# Nanobody variants against 3-hydroxyacyl-[acyl-carrier-protein] dehydratase

Target, 3-hydroxyacyl-[acyl-carrier-protein] dehydratase from Hyphomicrobiales: MRLEYFDIIDSVDVFDLEKGHVEATSTIPDESPVFEGHFPGYPIMPGVLLLEMMNHTAGYLLLGMNNFGRLPFFAGAKKVKIRSFALPGMVMKSTCDLVHDGSGFSITRNSIHIDGKLIADAELTMMLMDFPSPELPVLVRERARRHGVEMGMMS

Starting nanobody, numbered sequentially along the chain: ELQLVESGGGLVQAGGSLTVSCAASGFIPSAFLSGWSRQAPGKERELVAYIFVFGVIIYADTVKGRFTISRDNAKNTLYLQMNSLKPEDTAMYYCAKYVTIGIVSVTYWGQGTQVTVSG

Computed backbone of the complex, before any changes:
Amino acid sequence: MRLEYFDIIDSVDVFDLEKGHVEATSTIPDESPVFEGHFPGYPIMPGVLLLEMMNHTAGYLLLGMNNFGRLPFFAGAKKVKIRSFALPGMVMKSTCDLVHDGSGFSITRNSIHIDGKLIADAELTMMLMDFPSPELPVLVRERARRHGVEMGMMS
Amino acid sequence: ELQLVESGGGLVQAGGSLTVSCAASGFIPSAFLSGWSRQAPGKERELVAYIFVFGVIIYADTVKGRFTISRDNAKNTLYLQMNSLKPEDTAMYYCAKYVTIGIVSVTYWGQGTQVTVSG
Repeated sequence: MRLEYFDIIDSVDVFDLEKGHVEATSTIPDESPVFEGHFPGYPIMPGVLLLEMMNHTAGYLLLGMNNFGRLPFFAGAKKVKIRSFALPGMVMKSTCDLVHDGSGFSITRNSIHIDGKLIADAELTMMLMDFPSPELPVLVRERARRHGVEMGMMS
Repeated sequence: ELQLVESGGGLVQAGGSLTVSCAASGFIPSAFLSGWSRQAPGKERELVAYIFVFGVIIYADTVKGRFTISRDNAKNTLYLQMNSLKPEDTAMYYCAKYVTIGIVSVTYWGQGTQVTVSG
């Protein structure tokens, strides 16, 4: 089986574990090399990117709350609204706020803004689990470092 | 680790029907997108039918009205019912799940099942 990884966040701008709040920024690319070989010309890519942006933002919050010791797995989304188009070259600001954390899962409230306008929002459910393979903790920590998140920022 | 195993492929006459299935086993995370792609000899892998986590179903134009995707969450199994098969439907059919793992997004693929349409 071949694992393929997506890197859709440019930076984490606010990482406030005490308030349960994370903000991230990404610029929408004209093309995504990761998607070209699997779903060329597939019209769902913009919607997938918006939801994945929210998921990765929530992932940072939950990884931070667990001191990168447990992995949040996407378990579901509800109240998903896409209010406006997000086009190549636009800069997205993704915001995540903790709603619930306990009993092996967490719920977050997520939104994306472009130029201050709300374009998408959802409520996400994540399950907190052990890392399923030894290479994932290394990948996750390296990606977090590239996005401006370091282990010392979480204490 | 998530494992995807396709089955149900085979030889079928043009105009016939066939159902392929995909059983998920091991660690089974929720997927944004689950479904079927296919690859004919000498061609790129192409989308056939996919289900979003929020229930939207997408079919390739070439299979609309002929193919039906469905799932049985209790059995962790995904199905593709293929009717009115044509020789151009001949391909290796792959099951896929697109999942989020922390701050990483991953596509898992099965090994494929061969569908051959004669006549």

All structures and binding outcomes here were predicted by computer, and none was measured.

Step 1. With Ile103→Glu in CDR3, the binder was predicted to hold the target more loosely than its parent, the starting design. The mutation replaced a branched hydrocarbon with a negatively charged side chain. Neither version could be placed reliably on the target, so no contacts explained the difference. Ile103 was kept.

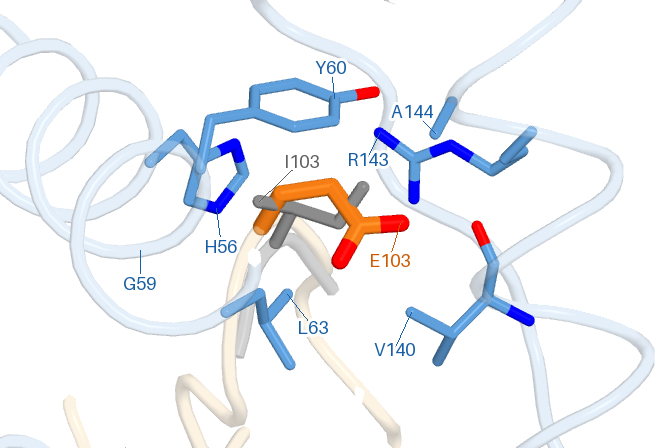
Ile103→Glu, with the old side chain in gray, the new one in orange, and target residues including His56, Tyr60, Leu63 and Arg143 in blue. Throughout, dashed lines are the polar contacts of just the one model drawn; the discussion ignores those that don't recur across predictions.

Step 2. Ser105→Gln, also in CDR3, was evaluated and gave weaker predicted binding than the parent. Glutamine is polar like serine but needs more room and reaches farther with its hydrogen bonds. Size may have mattered, although there was no dependable structure of either complex to check. Ser105 stayed.

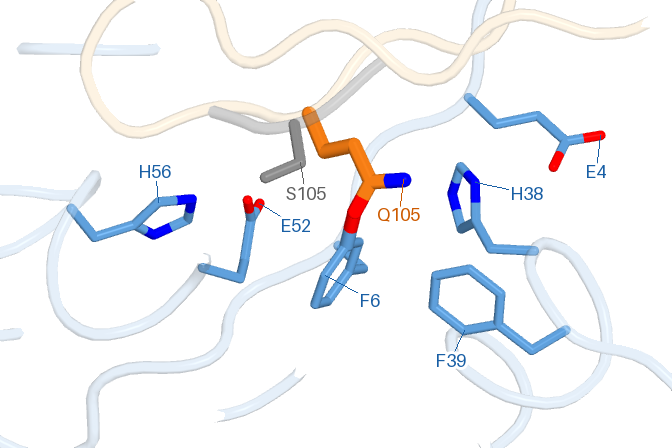
Ser105→Gln, shown with target residues including Glu4, Phe6, Glu52 and His56.

Step 3. Following Ile103→Lys, the binder was expected to bind more weakly, and its position on the target remained uncertain. Both a negative and a positive charge had now done worse than isoleucine. This suggested that the position preferred a nonpolar side chain, and the starting design remained the parent.

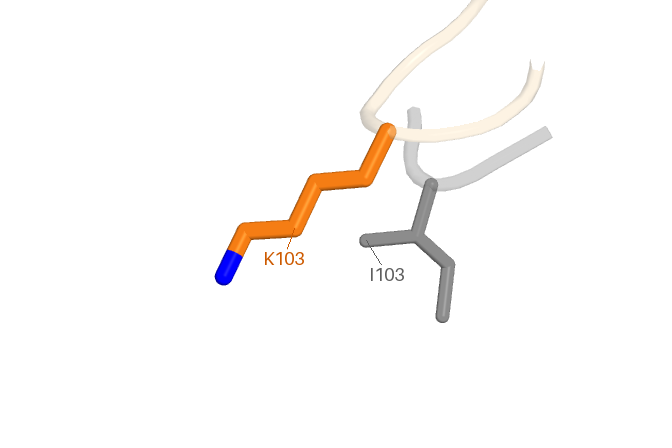
Ile103→Lys, with the parent overlaid on the variant's pose and no target residue near enough to draw.

Step 4. Adding Thr100→Pro to CDR3 was predicted to make binding tighter. The parent had no well-defined placement, but this variant did, with Pro100 resting against the target's Asn55 and Phe74. Proline restricts the backbone and offers a small nonpolar ring, so it may have both steadied the loop and suited the aromatic surface beside it. This variant became the parent.

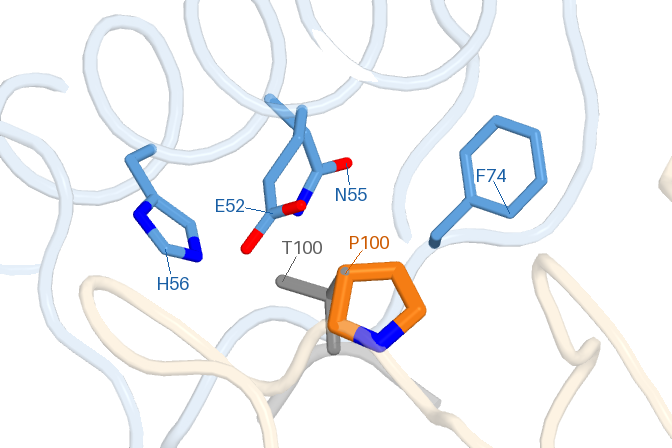
Thr100→Pro, shown with target residues Glu52, Asn55, His56 and Phe74.

Step 5. Against the target, the Gly102→Glu variant performed far worse than the parent in the predictions. Gly102 in CDR3 had formed a main-chain hydrogen bond with the backbone of the target's Pro72, and the variant could no longer be placed with confidence. Glycine allows a close approach and unusual backbone angles, either of which glutamate might have prevented. Gly102 was retained.

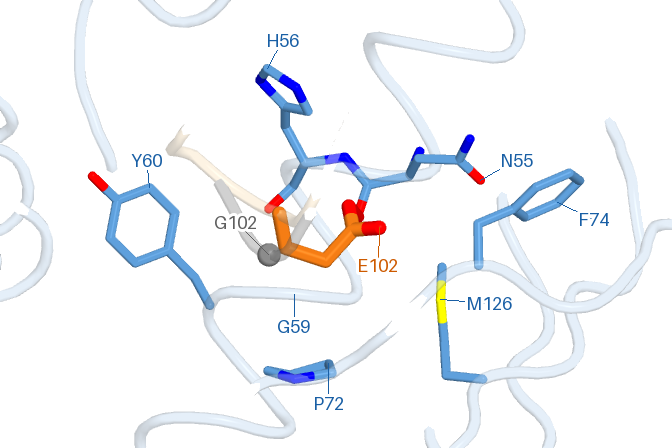
Gly102→Glu, shown with target residues including Asn55, Tyr60, Pro72 and Phe74.

Step 6. With Ser30→Tyr in CDR1, the modelled binding was much looser. Ser30 had sat against the target's Phe74 and Ala75, on a strand, whereas the tyrosine variant had no reliable placement. A site that accommodated serine probably lacked space for a large aromatic ring. The mutation was dropped.

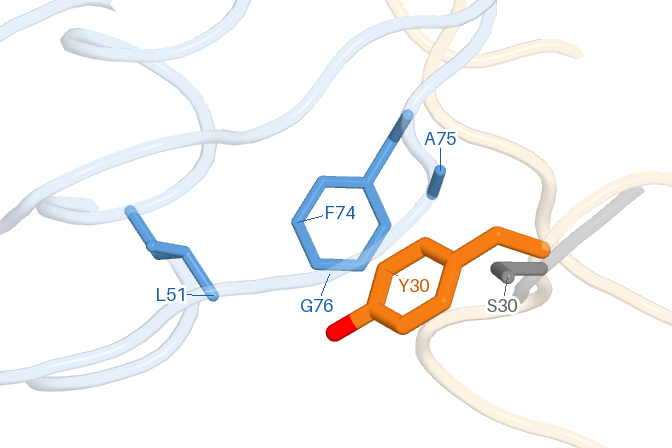
Ser30→Tyr, overlaid on the parent's pose beside target residues Leu51, Phe74, Ala75 and Gly76.

Step 7. Ser30→Thr in CDR1 and Val56→Glu in CDR2 were evaluated together, and the binder was predicted to bind more strongly than the parent. Thr30 kept serine's contacts with the target's Phe74 and Ala75 while adding only a methyl group. Val56 had just grazed the target's Met45, and Glu56 had no consistent partner at this step. Elsewhere, binder Leu33 gained contact with target Met45, and binder Phe52 with target Gly47 and Leu51. A snugger fit at position 30 or a more water-friendly residue at 56 could have helped, but neither mutation was tried alone. Both were carried forward.

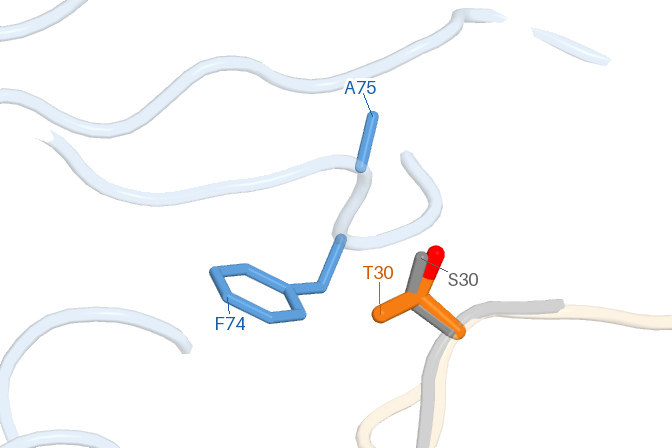
Ser30→Thr, shown with target residues Phe74 and Ala75.

Step 8. Following Phe32→Leu in CDR1 and Pro100→Ser in CDR3, predicted binding was about as strong as before. Leu32 kept phenylalanine's contacts with the target's Leu51, Glu52 and Phe74, and met Val48 in place of Asn55. Ser100 still lay against target Asn55, and it hydrogen-bonded to Glu52 and, through its main chain, to the backbone of Phe74. Hydrogen bonds also appeared between binder Thr30 and the backbone of target Ala75, and between the backbone of binder Ile103 and target Arg143. However, binder Leu33 lost touch with target Met45 and Val48, as did binder Phe52 with target Gly47. The added hydrogen bonds came with no net gain, and the parent was unchanged.

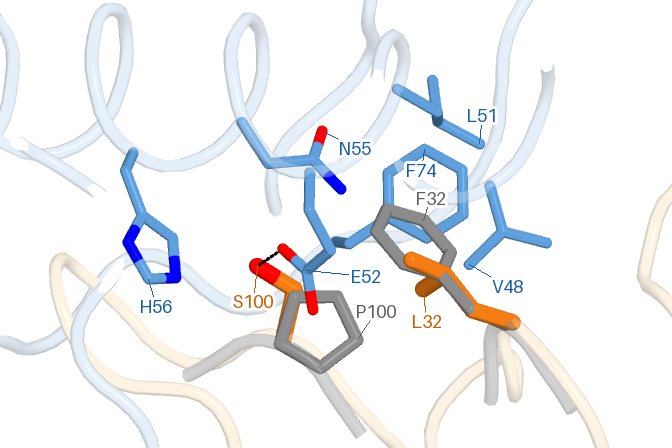
Phe32→Leu and Pro100→Ser, shown with target residues including Val48, Leu51, Glu52, Asn55 and Phe74.

Step 9. Against the target, the variant with Tyr98→Phe and Tyr108→Lys, both in CDR3, was predicted to perform far worse than the parent. Tyr98 had lain against the target's Val34, Phe35 and Glu52 and hydrogen-bonded to that glutamate, while Tyr108 had only brushed the target's Arg2. The variant gave no dependable complex. Removing the Tyr98 hydroxyl could have left an acidic group short of a partner, and a lysine near an arginine could have added repulsion. The two effects could not be separated, and neither mutation was kept.

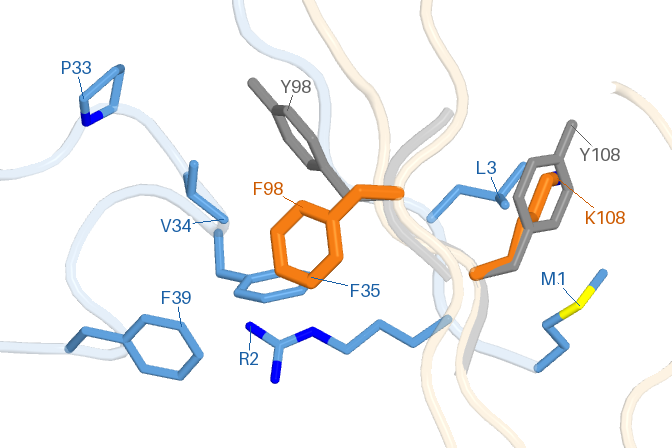
Tyr98→Phe and Tyr108→Lys, overlaid on the parent's pose with target residues including Arg2, Leu3, Val34 and Phe35.

Step 10. With Leu33→Asp in CDR1 and Phe54→Tyr in CDR2, the binder was expected to hold the target much more loosely. Both positions had faced nonpolar patches, Leu33 at the target's Val34, Met45 and Val48, and Phe54 at its Leu51, Ala77 and Val80. The variant's placement was uncertain. Burying a charge or a hydroxyl without a partner is costly, so either mutation might have contributed. Both were set aside.

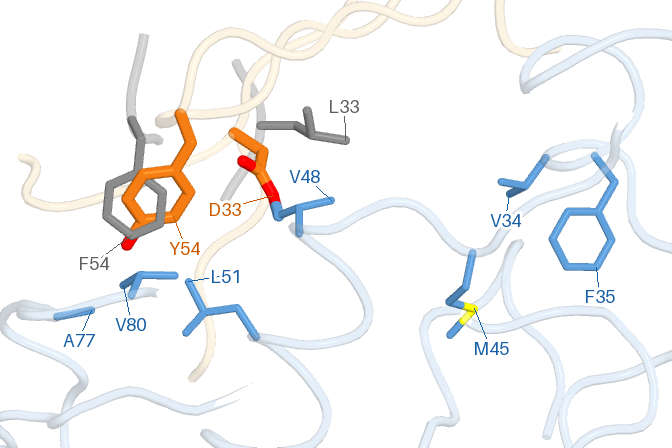
Leu33→Asp and Phe54→Tyr, shown with target residues including Val34, Met45, Val48, Leu51 and Val80.

Step 11. Val104→Gln in CDR3 was evaluated and gave far weaker computed binding than the parent. Val104 had nestled against the target's Tyr5 and Arg143, with its backbone hydrogen-bonded to the target's His56. No trustworthy arrangement emerged for the variant. A longer, polar side chain may have fitted poorly and displaced the backbone with it. Val104 stayed.

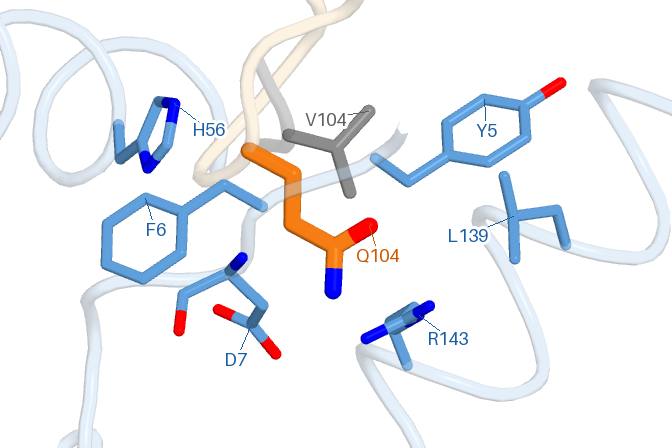
Val104→Gln, overlaid on the parent's pose with target residues including Tyr5, His56, Leu139 and Arg143.

Step 12. Following Val106→Arg in CDR3, the binder was predicted to bind much more weakly. Val106 had leaned on Tyr5, in a strand near the target's N-terminus, and the arginine variant could not be positioned reliably. Valine is compact and favors an extended backbone, so a long, charged replacement plausibly disturbed both the packing and the loop's shape. The parent was retained.

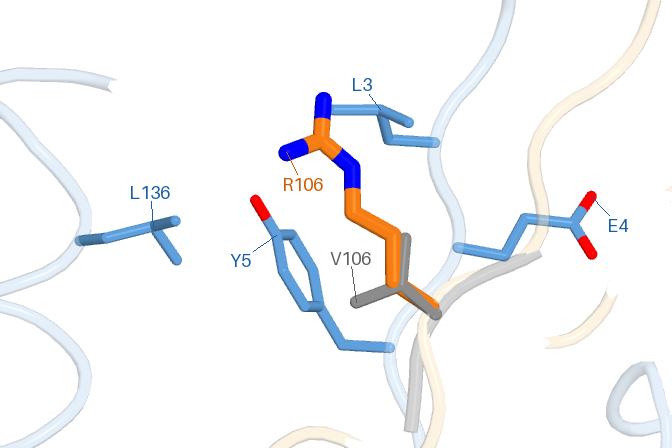
Val106→Arg, overlaid on the parent's pose with target residues Leu3, Glu4, Tyr5 and Leu136.

Step 13. Adding Ile58→Val to CDR2 made essentially no difference to predicted binding. Ile58 had reached the target's Tyr42 and Met45, whereas the shorter valine made no lasting contact. Binder Leu33 also parted from target Met45 and Val48, and binder Phe52 from target Gly47. These particular contacts apparently contributed little. With nothing gained, Ile58 was kept.

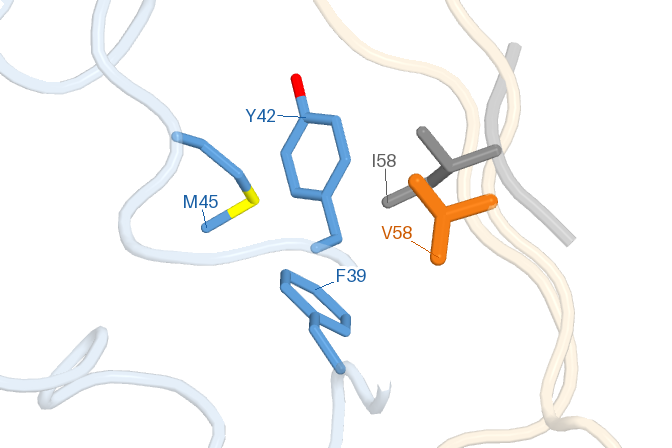
Ile58→Val, shown with target residues Phe39, Tyr42 and Met45.

Step 14. Against the target, the variant with Phe32→Leu alone was predicted to perform better than the parent. Leu32 again kept the target's Leu51, Glu52 and Phe74 and exchanged Asn55 for Val48. Binder Thr30 gained hydrogen bonds to the backbone of target Phe74 and Ala75, and binder Val53 met target Leu51, while the same Leu33 and Phe52 contacts lapsed as in step 13. The smaller leucine may have let CDR1 settle more closely against the target's helix and strand. Since step 8 differed only by Pro100→Ser, that serine appeared to have cancelled the benefit despite its hydrogen bonds. Leu32 was carried forward.

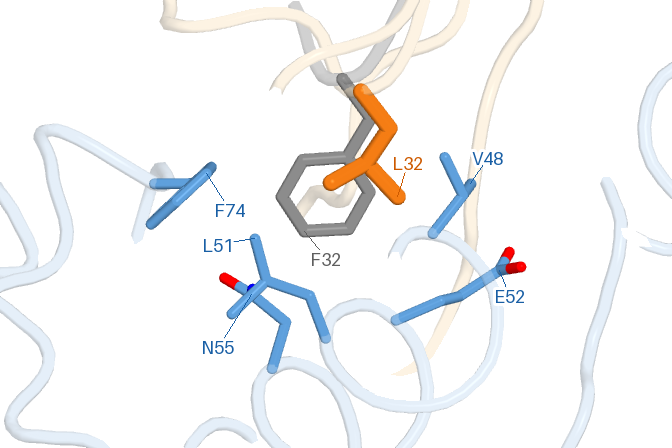
Phe32→Leu, shown with target residues Val48, Leu51, Glu52, Asn55 and Phe74.

Step 15. With Phe54→Ser in CDR2, the modelled binding was looser. Phe54 had covered the target's Gly47, Leu51 and Val80, and serine made no consistent contact. Packing was also lost between binder Val53 and target Leu51, and between binder Val104 and target Leu139. The binder's Leu33, Ile58 and Val104 picked up the target's Val48, Met45 and Tyr5, respectively, but this seemingly did not make up for uncovering a nonpolar patch. Phe54 was kept.

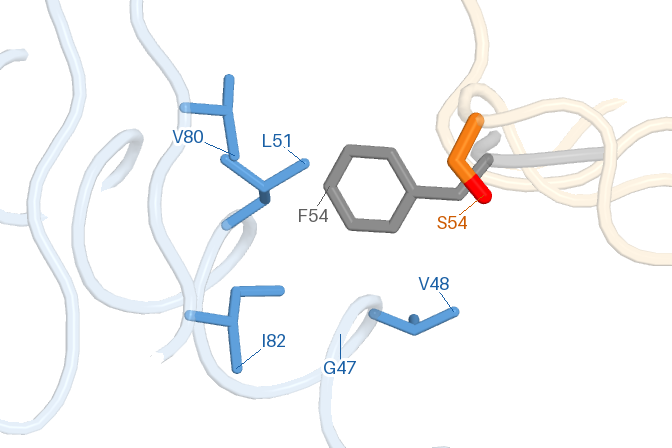
Phe54→Ser, shown with target residues Gly47, Val48, Leu51, Val80 and Ile82.

The best design overall came from step 14 and carried Ser30→Thr, Phe32→Leu, Val56→Glu and Thr100→Pro. Its predicted binding was far better than that of the starting design, and its interface was modelled with moderate confidence.

Final sequence: ELQLVESGGGLVQAGGSLTVSCAASGFIPTALLSGWSRQAPGKERELVAYIFVFGEIIYADTVKGRFTISRDNAKNTLYLQMNSLKPEDTAMYYCAKYVPIGIVSVTYWGQGTQVTVSG

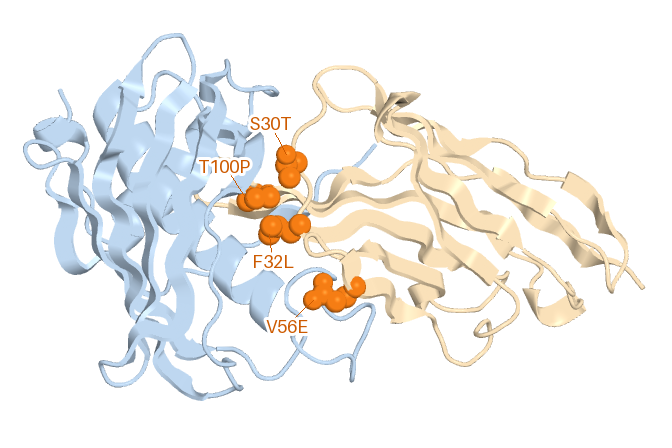
The whole final complex, with the target in pale blue, the binder in pale orange and the side chains that differ from the start as orange spheres.

The predictions favored a CDR3 that combined nonpolar packing with backbone hydrogen bonds. Proline suited position 100, against the target's Asn55 and Phe74, and glycine suited 102, beside its Pro72. In the final model, binder Ile103 lay among the target's Gly59, Tyr60, Leu63, Val140, Arg143 and Ala144, a largely nonpolar site consistent with the poorer results for either charge. Compact valines were preferred at 104 and 106. The binder's small Ser105 hydrogen-bonded to target Glu52 and His56, while the main chains of binder Ser105 and Thr107 paired with those of target Phe6 and Glu4. Binder Tyr98 also bonded to target Glu52, though its importance was never isolated.

In CDR1 and CDR2, the predictions favored a small residue at 30 beside the target's Phe74 and Ala75, leucine over phenylalanine at 32, and a large nonpolar side chain at 54 over the target's Leu51 and Val80. Position 56 tolerated glutamate and 58 tolerated valine. The predictions disfavored bulk at 30, a small polar residue at 54, long polar or charged side chains anywhere from 102 to 106, and the paired mutations tried at 33 and 54 and at 98 and 108. Extra hydrogen bonds did not guarantee better predicted binding, which seemed to depend more on matching each side chain's size and polarity to its site.